# Shaping a nanobody against a transcobalamin-like domain

Our target is a transcobalamin-like C-terminal domain-containing protein from Ligilactobacillus pobuzihii. Its site combines a patch of methionine and aromatic side chains with a rim of lysines and acidic loops. Every structure and binding effect here is inferred by computation rather than observed in an experiment.

Target sequence: MVGCSTNKSNQTTKPNNQISVTYQLQNNGKKIAEKKVHTKKNAKVITGLKKAWTVKDKEGMITSIDGHQQDTDKNIFWTYTINDKTIKKGAQEQKVKNNDKVTFNLSKYQDD

Starting nanobody: QVQLQESGGGLVQAGGSLRLSCATSTHISSLYYVAWFRQAPGKEREFVAVLSRSGGSTDYANSVKNRFTISRDNAKNTVYLQMNSLKPEDTAVYYCAAVDRRVVGYFPDSYDNWGQGTQVTVSS

Predicted complex (target, then binder):
Amino acid sequence: MVGCSTNKSNQTTKPNNQISVTYQLQNNGKKIAEKKVHTKKNAKVITGLKKAWTVKDKEGMITSIDGHQQDTDKNIFWTYTINDKTIKKGAQEQKVKNNDKVTFNLSKYQDD
Amino acid sequence: QVQLQESGGGLVQAGGSLRLSCATSTHISSLYYVAWFRQAPGKEREFVAVLSRSGGSTDYANSVKNRFTISRDNAKNTVYLQMNSLKPEDTAVYYCAAVDRRVVGYFPDSYDNWGQGTQVTVSS
């Protein structure tokens, strides 16, 4: 049996299931933080958020991000957009795509 | 279209209790969230309490926490809001709302189905 005396170089490719998503935090529309996060394809919004900052939630209903707590008595909550579109689907259900910009804003909720 | 009907409102003195009921026209297990909101005159609707289908996403507004309890009876297709230690600032029309999918459960705009409301008045 012939043995090879040199290590064969395996060509490796990057996993094609990884995406890049930008997460931004705002307070009353003012940017307070931003991070680029790498996740797997079809990851949920909440996955990358938890990679970026400490998040408190109840099954995807977010109560705090990076120590910024909602205030239910003052009607102040976290909402989010993807690419400037308001998303009503919960962060644990909504998927992200490569190069998405996810913006979480802590502000007073107003009925429209 | 799910129909919701609140009942159990009324006049009560401060320190008293009421239990609100929200009857649903469908199996309650088909609803992902049922929530209570309230609105005082001249104010926006505000979040009171939410219950997920699994029960794992129960949450309350800070001002009602430890005084109010949201619960459900699947056999009766009814969600309840037990309100204890009532205060004059709890005076409002109470609405129940429901949605059959996972949304951000704090926001009135997330809910597709609403009851007509029931008045709760707490006298001092």
């Amino acid at each position: 049996m012939v043995g090879c005396s040199t290590n064969k170089s395996n060509q490796t490719t990057k996993p094609n299931n990884q995406i890049s998503v930008t997460y931004q935090l705002q307070n009353n529309g003012k940017k307070i933080a931003e991070k680029k996060v790498h996740t797997k394809k079809n990851a949920k919004v909440i996955t990358g958020l938890k990679k970026a900052w400490t998040v408190k939630d109840k099954e995807g209903m977010i109560t705090s991000i990076d120590g910024h707590q909602q205030d239910t008595d003052k009607n102040i909550f976290w909402t989010y957009t993807i690419n400037d579109k308001t998303i009503k689907k919960g962060a644990q259900e909504q998927k992200v795509k490569n190069n998405d910009k996810v913006t979480f804003n802590l502000s007073k909720y107003q009925d429209d | 279209q799910v129909q919701l009907q609140e009942s159990g409102g009324g006049l009560v003195q401060a320190g008293g209790s009421l239990r609100l009921s929200c009857a649903t026209s469908t199996h309650i297990s088909s609803l992902y969230y049922v929530a209570w909101f309230r609105q005082a005159p001249g104010k926006e609707r505000e979040f009171v309490a939410v219950l997920s289908r699994s029960g794992g996403s129960t949450d309350y507004a800070n001002s009602v926490k430890n005084r109010f309890t949201i619960s459900r009876d699947n056999a009766k297709n009814t969600v309840y809001l037990q309100m204890n230690s009532l205060k004059p600032e709890d005076t409002a029309v109470y609405y129940c709302a429901a949605v059959d999918r996972r949304v951000v459960g704090y926001f009135p705009d997330s809910y597709d189905n609403w009851g007509q409301g029931t008045q709760v008045t707490v006298s001092s």

Numbering runs sequentially along each chain, without an antibody scheme. Initially, the binder's CDR3 loop covers target Met61, Phe77 and Tyr109, while CDR2 meets target Lys58 and Glu59. Each step modifies the best design so far, which we call the baseline.

## Gly105→Asp

Give me a call on Gly105→Asp: keep, cut, or indifferent? Cut; predicted binding worsens.

This CDR3 glycine only grazes target Met61. Aspartate presses against it, and binder Tyr106 loses its hydrogen bond to target Gln70. Contacts appear elsewhere, but sheltering a charge beside a greasy methionine probably costs more than they return.

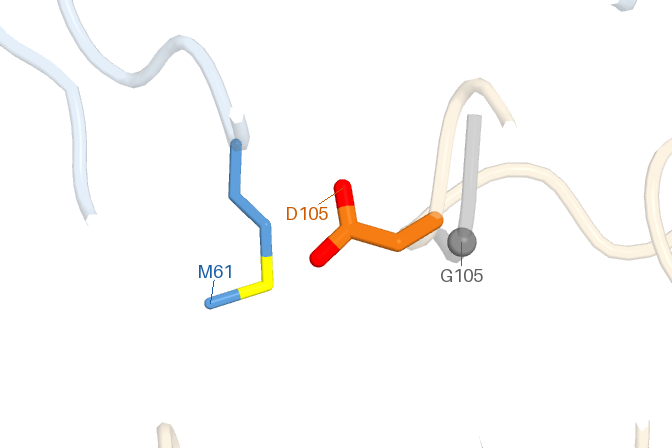
Gly105→Asp beside target Met61, with the old residue gray, the new one orange and the target blue. Throughout, dashed lines are the polar contacts of just the one model drawn; the text follows the consensus of the predictions, so the two can differ.

## Val103→Asp

Where does Val103→Asp land relative to the baseline? Below it, in the prediction.

The CDR3 valine brushes target Lys88 and Gly90. An acid near that lysine sounds attractive, but the variant cannot be placed reliably on the target, so contacts offer no explanation.

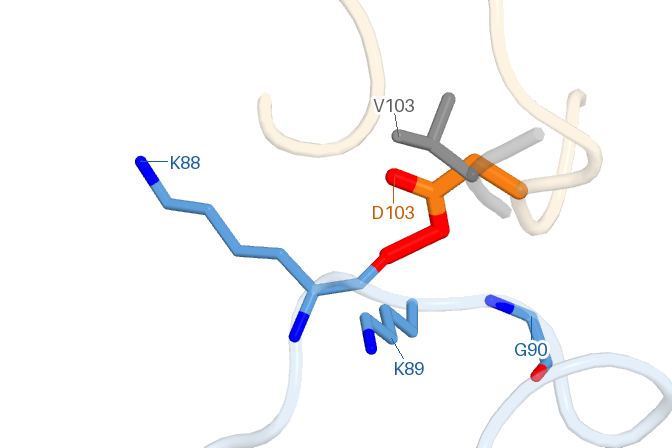
Val103→Asp with target Lys88, Lys89 and Gly90.

## Asp109→Lys

Does Asp109→Lys make the binder stickier? No, it is predicted to be less sticky.

In CDR3, Asp109 hydrogen-bonds to target Tyr109 but sits near the negative target Asp111. Lysine removes that repulsion and still rests on the tyrosine, now with a backbone hydrogen bond. The original bond may matter more than the charge relief.

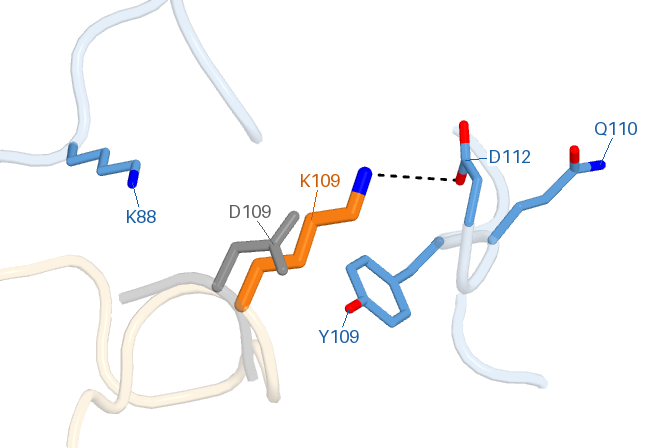
Asp109→Lys with target Lys88, Tyr109 and Asp112.

## Ser110→Phe

Your call on Ser110→Phe: keep, cut, or indifferent? Keep; modelled binding improves, and this becomes the baseline.

The CDR3 serine has no stable partner. Phenylalanine reaches target Lys88, and binder Asp109 gains a hydrogen bond to the backbone of target Asp112. Lysine has a long hydrocarbon stem, which plausibly makes a good seat for a ring.

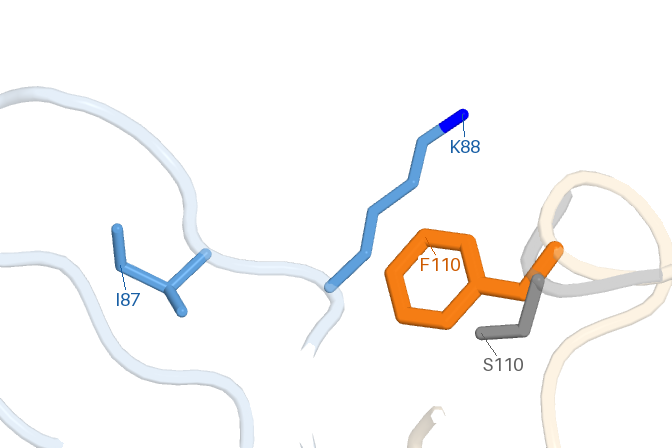
Ser110→Phe with target Ile87 and Lys88.

## Asp59→Tyr

Where does Asp59→Tyr fall against the baseline? Its computed binding falls below.

This CDR2 aspartate forms a salt bridge with target Lys58. Tyrosine lies against target Thr63 and Thr72 instead, and that packing apparently fails to repay the lost lysine contact.

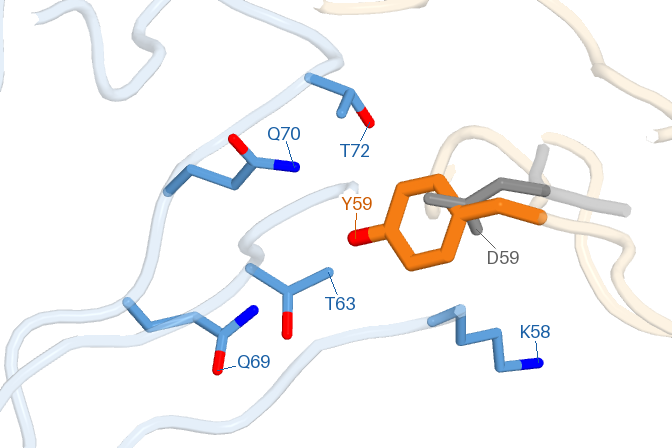
Asp59→Tyr with target Lys58, Thr63 and Thr72.

## Tyr33→Gly + Arg102→Lys

Does Tyr33→Gly + Arg102→Lys give a stickier binder? No, we expect a less sticky one.

In CDR1, glycine removes the ring that covers target Met61. In CDR3, arginine has a salt bridge to target Glu93 and a backbone bond to target Gly90, whereas lysine merely skims Glu93. Binder Val104 and Phe110 also lose contacts with target Lys88. Either substitution could be responsible.

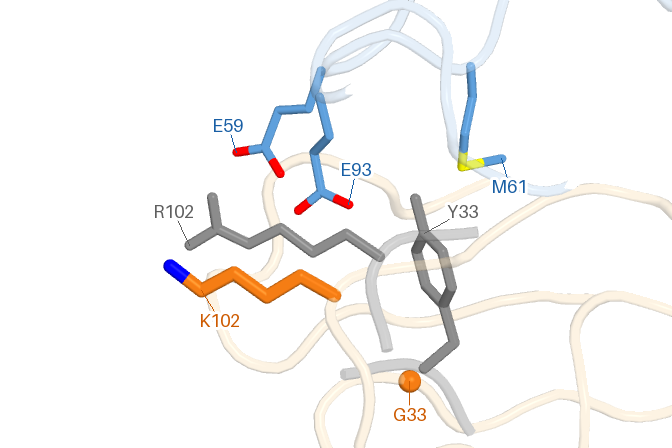
Tyr33→Gly + Arg102→Lys with target Glu59, Met61 and Glu93.

## Pro108→Tyr

Keep, cut, or indifferent for Pro108→Tyr? Cut; predicted binding worsens sharply.

The CDR3 proline rests on target Tyr109. Its replacement leaves that contact and hardly reaches target Asp111, which loses its salt bridge to binder Arg45. A bulky, rigid ring may unsettle this corner of the interface.

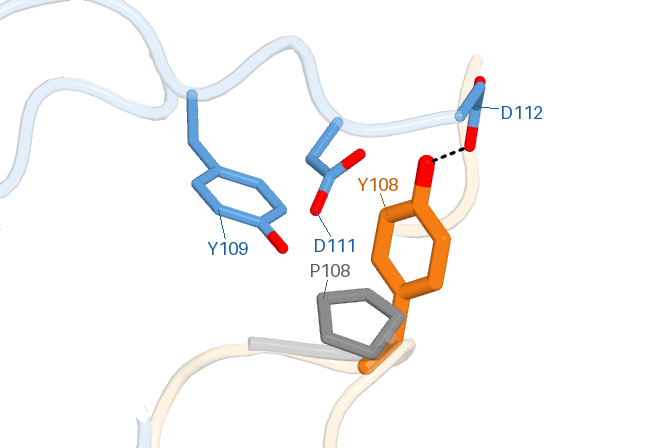
Pro108→Tyr with target Tyr109, Asp111 and Asp112.

## Phe107→Tyr

Where would you place Phe107→Tyr? The prediction puts it on par, so the baseline stays.

In CDR3, phenylalanine contacts target Phe77, Thr79 and Tyr109, and tyrosine retains the last two. With one hydrogen bond gained elsewhere and another lost, the added hydroxyl seems to buy nothing overall.

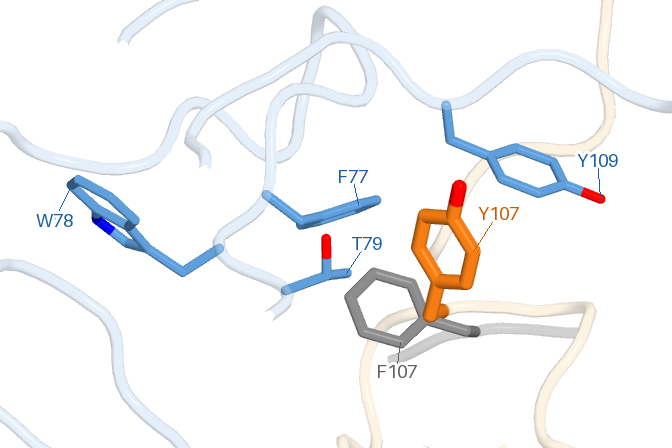
Phe107→Tyr with target Phe77, Thr79 and Tyr109.

## Phe107→Pro

Does Phe107→Pro make the binder stickier? Yes, it is modelled as stickier, and we carry it forward.

Proline keeps target Phe77 and Tyr109, while binder Phe110 takes over target Thr79. Binder Asn62 and Asp109 gain backbone hydrogen bonds to target Asp73 and Lys88, respectively, though bonds to target Gln70 and Tyr109 disappear. The compact ring may brace CDR3 and let its neighbors settle closer.

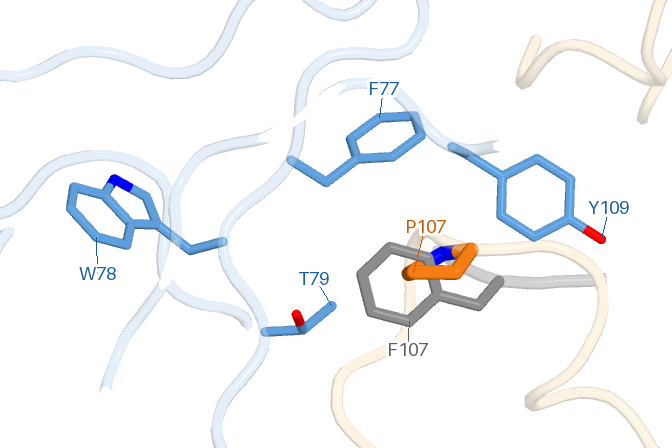
Phe107→Pro with target Phe77, Thr79 and Tyr109.

## Ser54→Asp + Ser57→Asp

What is your call on Ser54→Asp + Ser57→Asp? Indifferent; computed binding is flat, and the serines stay.

Both CDR2 serines hydrogen-bond to target Glu59. The aspartates lose those bonds and put negative charges beside it, although position 57 still packs there. Chemistry suggests a penalty, and the contacts do not explain its absence.

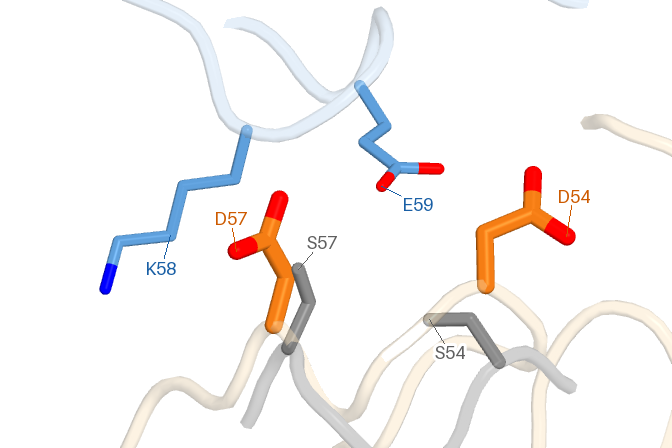
Ser54→Asp + Ser57→Asp with target Lys58 and Glu59.

## Ser52→Gly + Arg53→Leu

Where does Ser52→Gly + Arg53→Leu land? Above the baseline in predicted binding, so both substitutions are adopted.

In CDR2, Ser52 hydrogen-bonds to target Glu59, while Arg53 has no lasting contact. Their replacements only brush that glutamate, but binder Ser54 and Gly55 now make backbone hydrogen bonds to it, with Ser54 giving up its earlier bond. Binder Phe47 also reaches target Phe77. The loop may be reshaping, though we cannot credit either substitution alone.

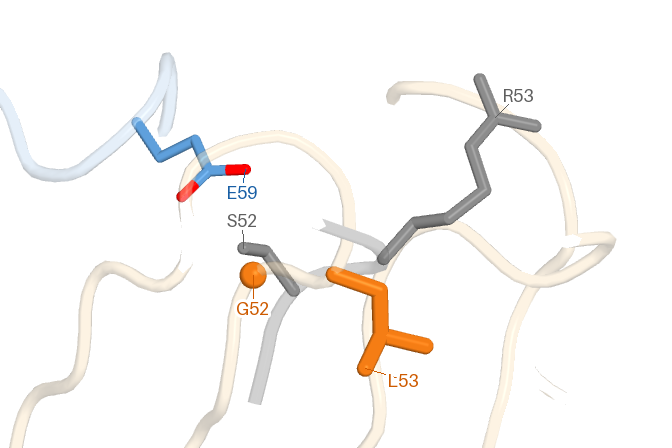
Ser52→Gly + Arg53→Leu with target Glu59.

## Thr58→Pro

Is the binder stickier with Thr58→Pro? No, it is computed to be less sticky.

Either residue scarcely meets target Lys58, but the CDR2 neighbors Ser54, Gly55 and Ser57 each lose a hydrogen bond to target Glu59. Proline restricts the backbone and probably bends this loop out of position.

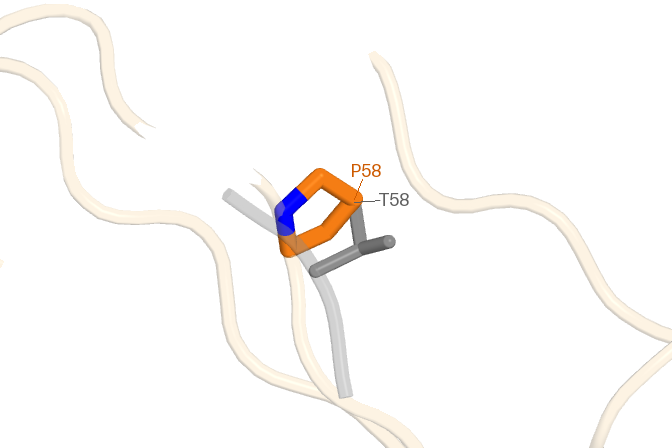
Thr58→Pro, with no target residue near enough to draw.

## Tyr106→Phe

Make a call on Tyr106→Phe: keep, cut, or indifferent? Cut; modelled binding weakens.

At this CDR3 position, both rings contact target Met61, Thr63, Gln70, Thr72 and Phe77. Binder Asp59 even regains its salt bridge to target Lys58. The hydroxyl appears to matter, but the contacts do not show why.

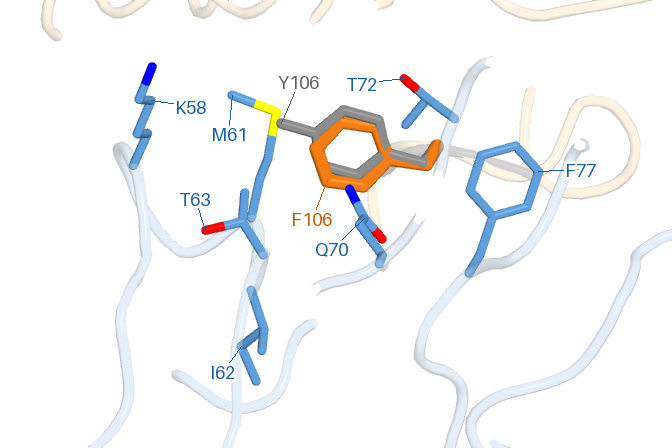
Tyr106→Phe with target Met61, Thr63, Gln70, Thr72 and Phe77.

## Tyr111→Phe

Where does Tyr111→Phe stand against the baseline? Above it, by prediction, and it becomes the new baseline.

This CDR3 tyrosine grazes target Met61, and phenylalanine has no consistent target contact. However, binder Val104 gains packing and a backbone-to-backbone hydrogen bond with target Ile62. The benefit is probably indirect, arising from the way the loop folds.

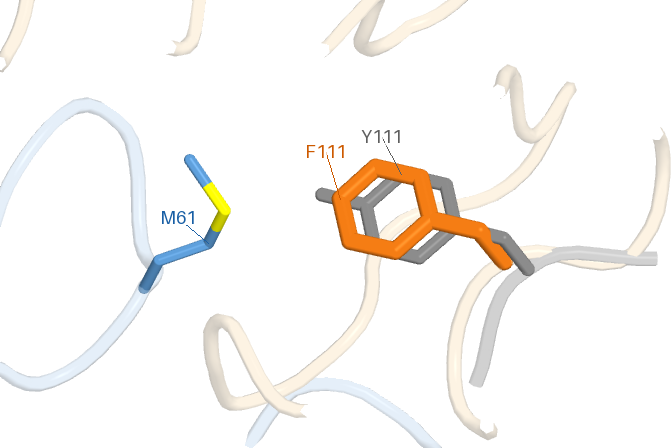
Tyr111→Phe with target Met61.

## Pro108→Gln + Phe110→Arg

Does Pro108→Gln + Phe110→Arg add stickiness? No, the binder is predicted to be far less sticky.

Glutamine preserves proline's contact with target Tyr109. Arginine gives up phenylalanine's contact with target Thr79 and sets a positive charge against target Lys88. Repulsion is a reasonable suspect, but the two CDR3 substitutions arrive together, so we cannot divide the blame.

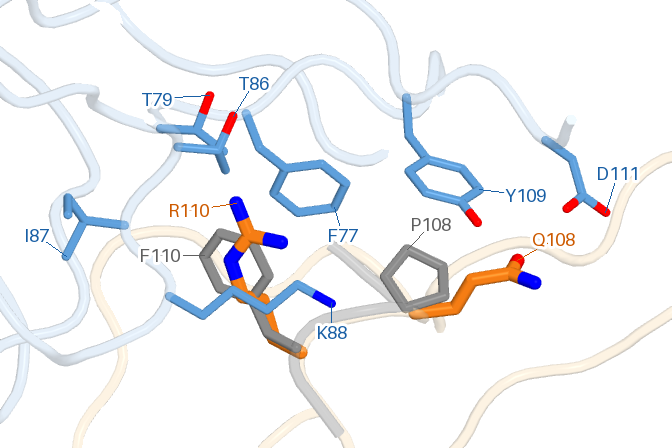
Pro108→Gln + Phe110→Arg with target Thr79, Lys88 and Tyr109.

## Pro108→Met

Give me a call on Pro108→Met. Indifferent; expected binding is about level, so proline stays.

Methionine largely lets go of target Tyr109, while binder Glu44, in the framework, trades contacts at target Gln110 and Asp111 for bonds to target Asn75 and Lys108. Proline therefore seems replaceable here, and a flexible chain may fit where tyrosine's ring does not.

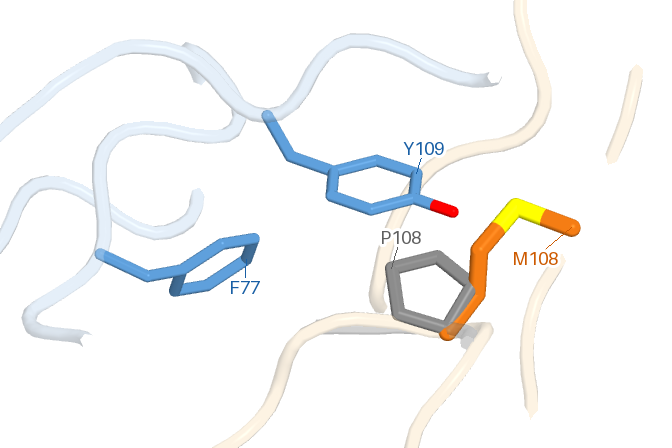
Pro108→Met with target Phe77 and Tyr109.

## Phe110→Ser

Where does Phe110→Ser land? Below the baseline in computed binding, so phenylalanine stays.

Restoring serine removes the packing against target Thr79 and Lys88, and binder Val104 loses its backbone bond to that lysine. New polar contacts elsewhere apparently cannot compensate, which suggests the ring still matters in the remodelled CDR3.

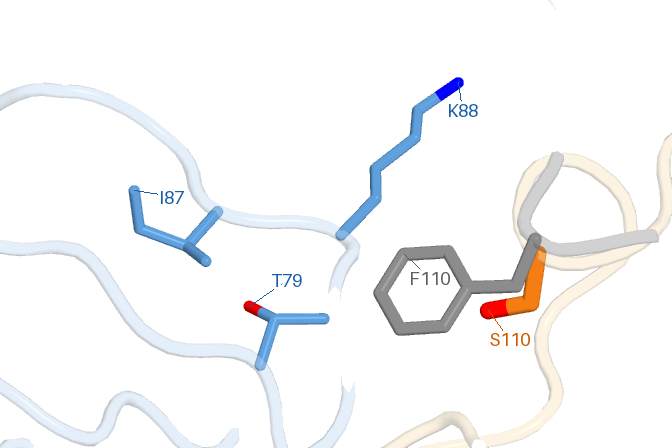
Phe110→Ser with target Thr79, Ile87 and Lys88.

## What this target wants

The best design carries Ser52→Gly + Arg53→Leu + Phe107→Pro + Ser110→Phe + Tyr111→Phe. It is predicted to bind far better than the starting nanobody, and its interface is modelled with confidence.

Final sequence: QVQLQESGGGLVQAGGSLRLSCATSTHISSLYYVAWFRQAPGKEREFVAVLGLSGGSTDYANSVKNRFTISRDNAKNTVYLQMNSLKPEDTAVYYCAAVDRRVVGYPPDFFDNWGQGTQVTVSS

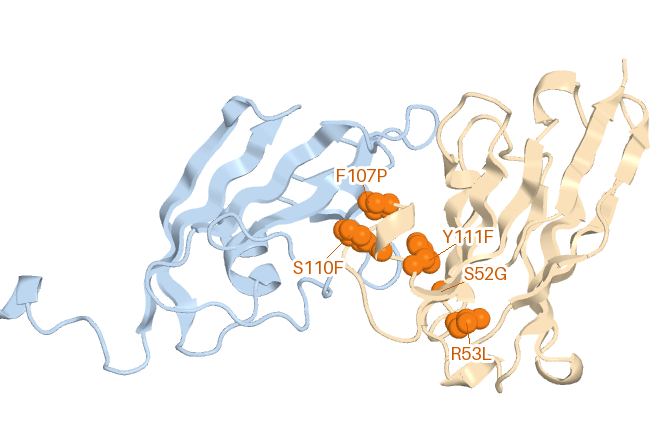
The final complex, with the target pale blue, the binder pale orange and the substituted side chains as orange spheres.

The predictions favor a CDR3 that combines ring packing with backbone hydrogen bonds. On the binder, that means tyrosine at 106 over target Met61 and Phe77, compact proline at 107, proline or methionine at 108, and phenylalanine at 110 against target Thr79 and Lys88. Binder Val104 pairs with the backbone of target Ile62 and Lys88, apparently helped by phenylalanine at 111.

Around that core, the favored binder retains Tyr33 on target Met61, Arg102 paired with target Glu93, and Asp59 beside target Lys58. Its CDR2, carrying Gly52 and Leu53 together, holds target Glu59 largely through backbone bonds, while its framework residues Arg45 and Ser63 engage target Asp111 and Asp73.

The predictions disfavor aspartate at binder positions 103 and 105, lysine at 109, proline at 58, tyrosine at 59 or 108, and removing the hydroxyl at 106 or the ring at 110. They also argue against pairing Gly33 with Lys102, or Gln108 with Arg110. Above all, they favor side chains that help the whole loop sit well on the target, even when those side chains make little contact themselves.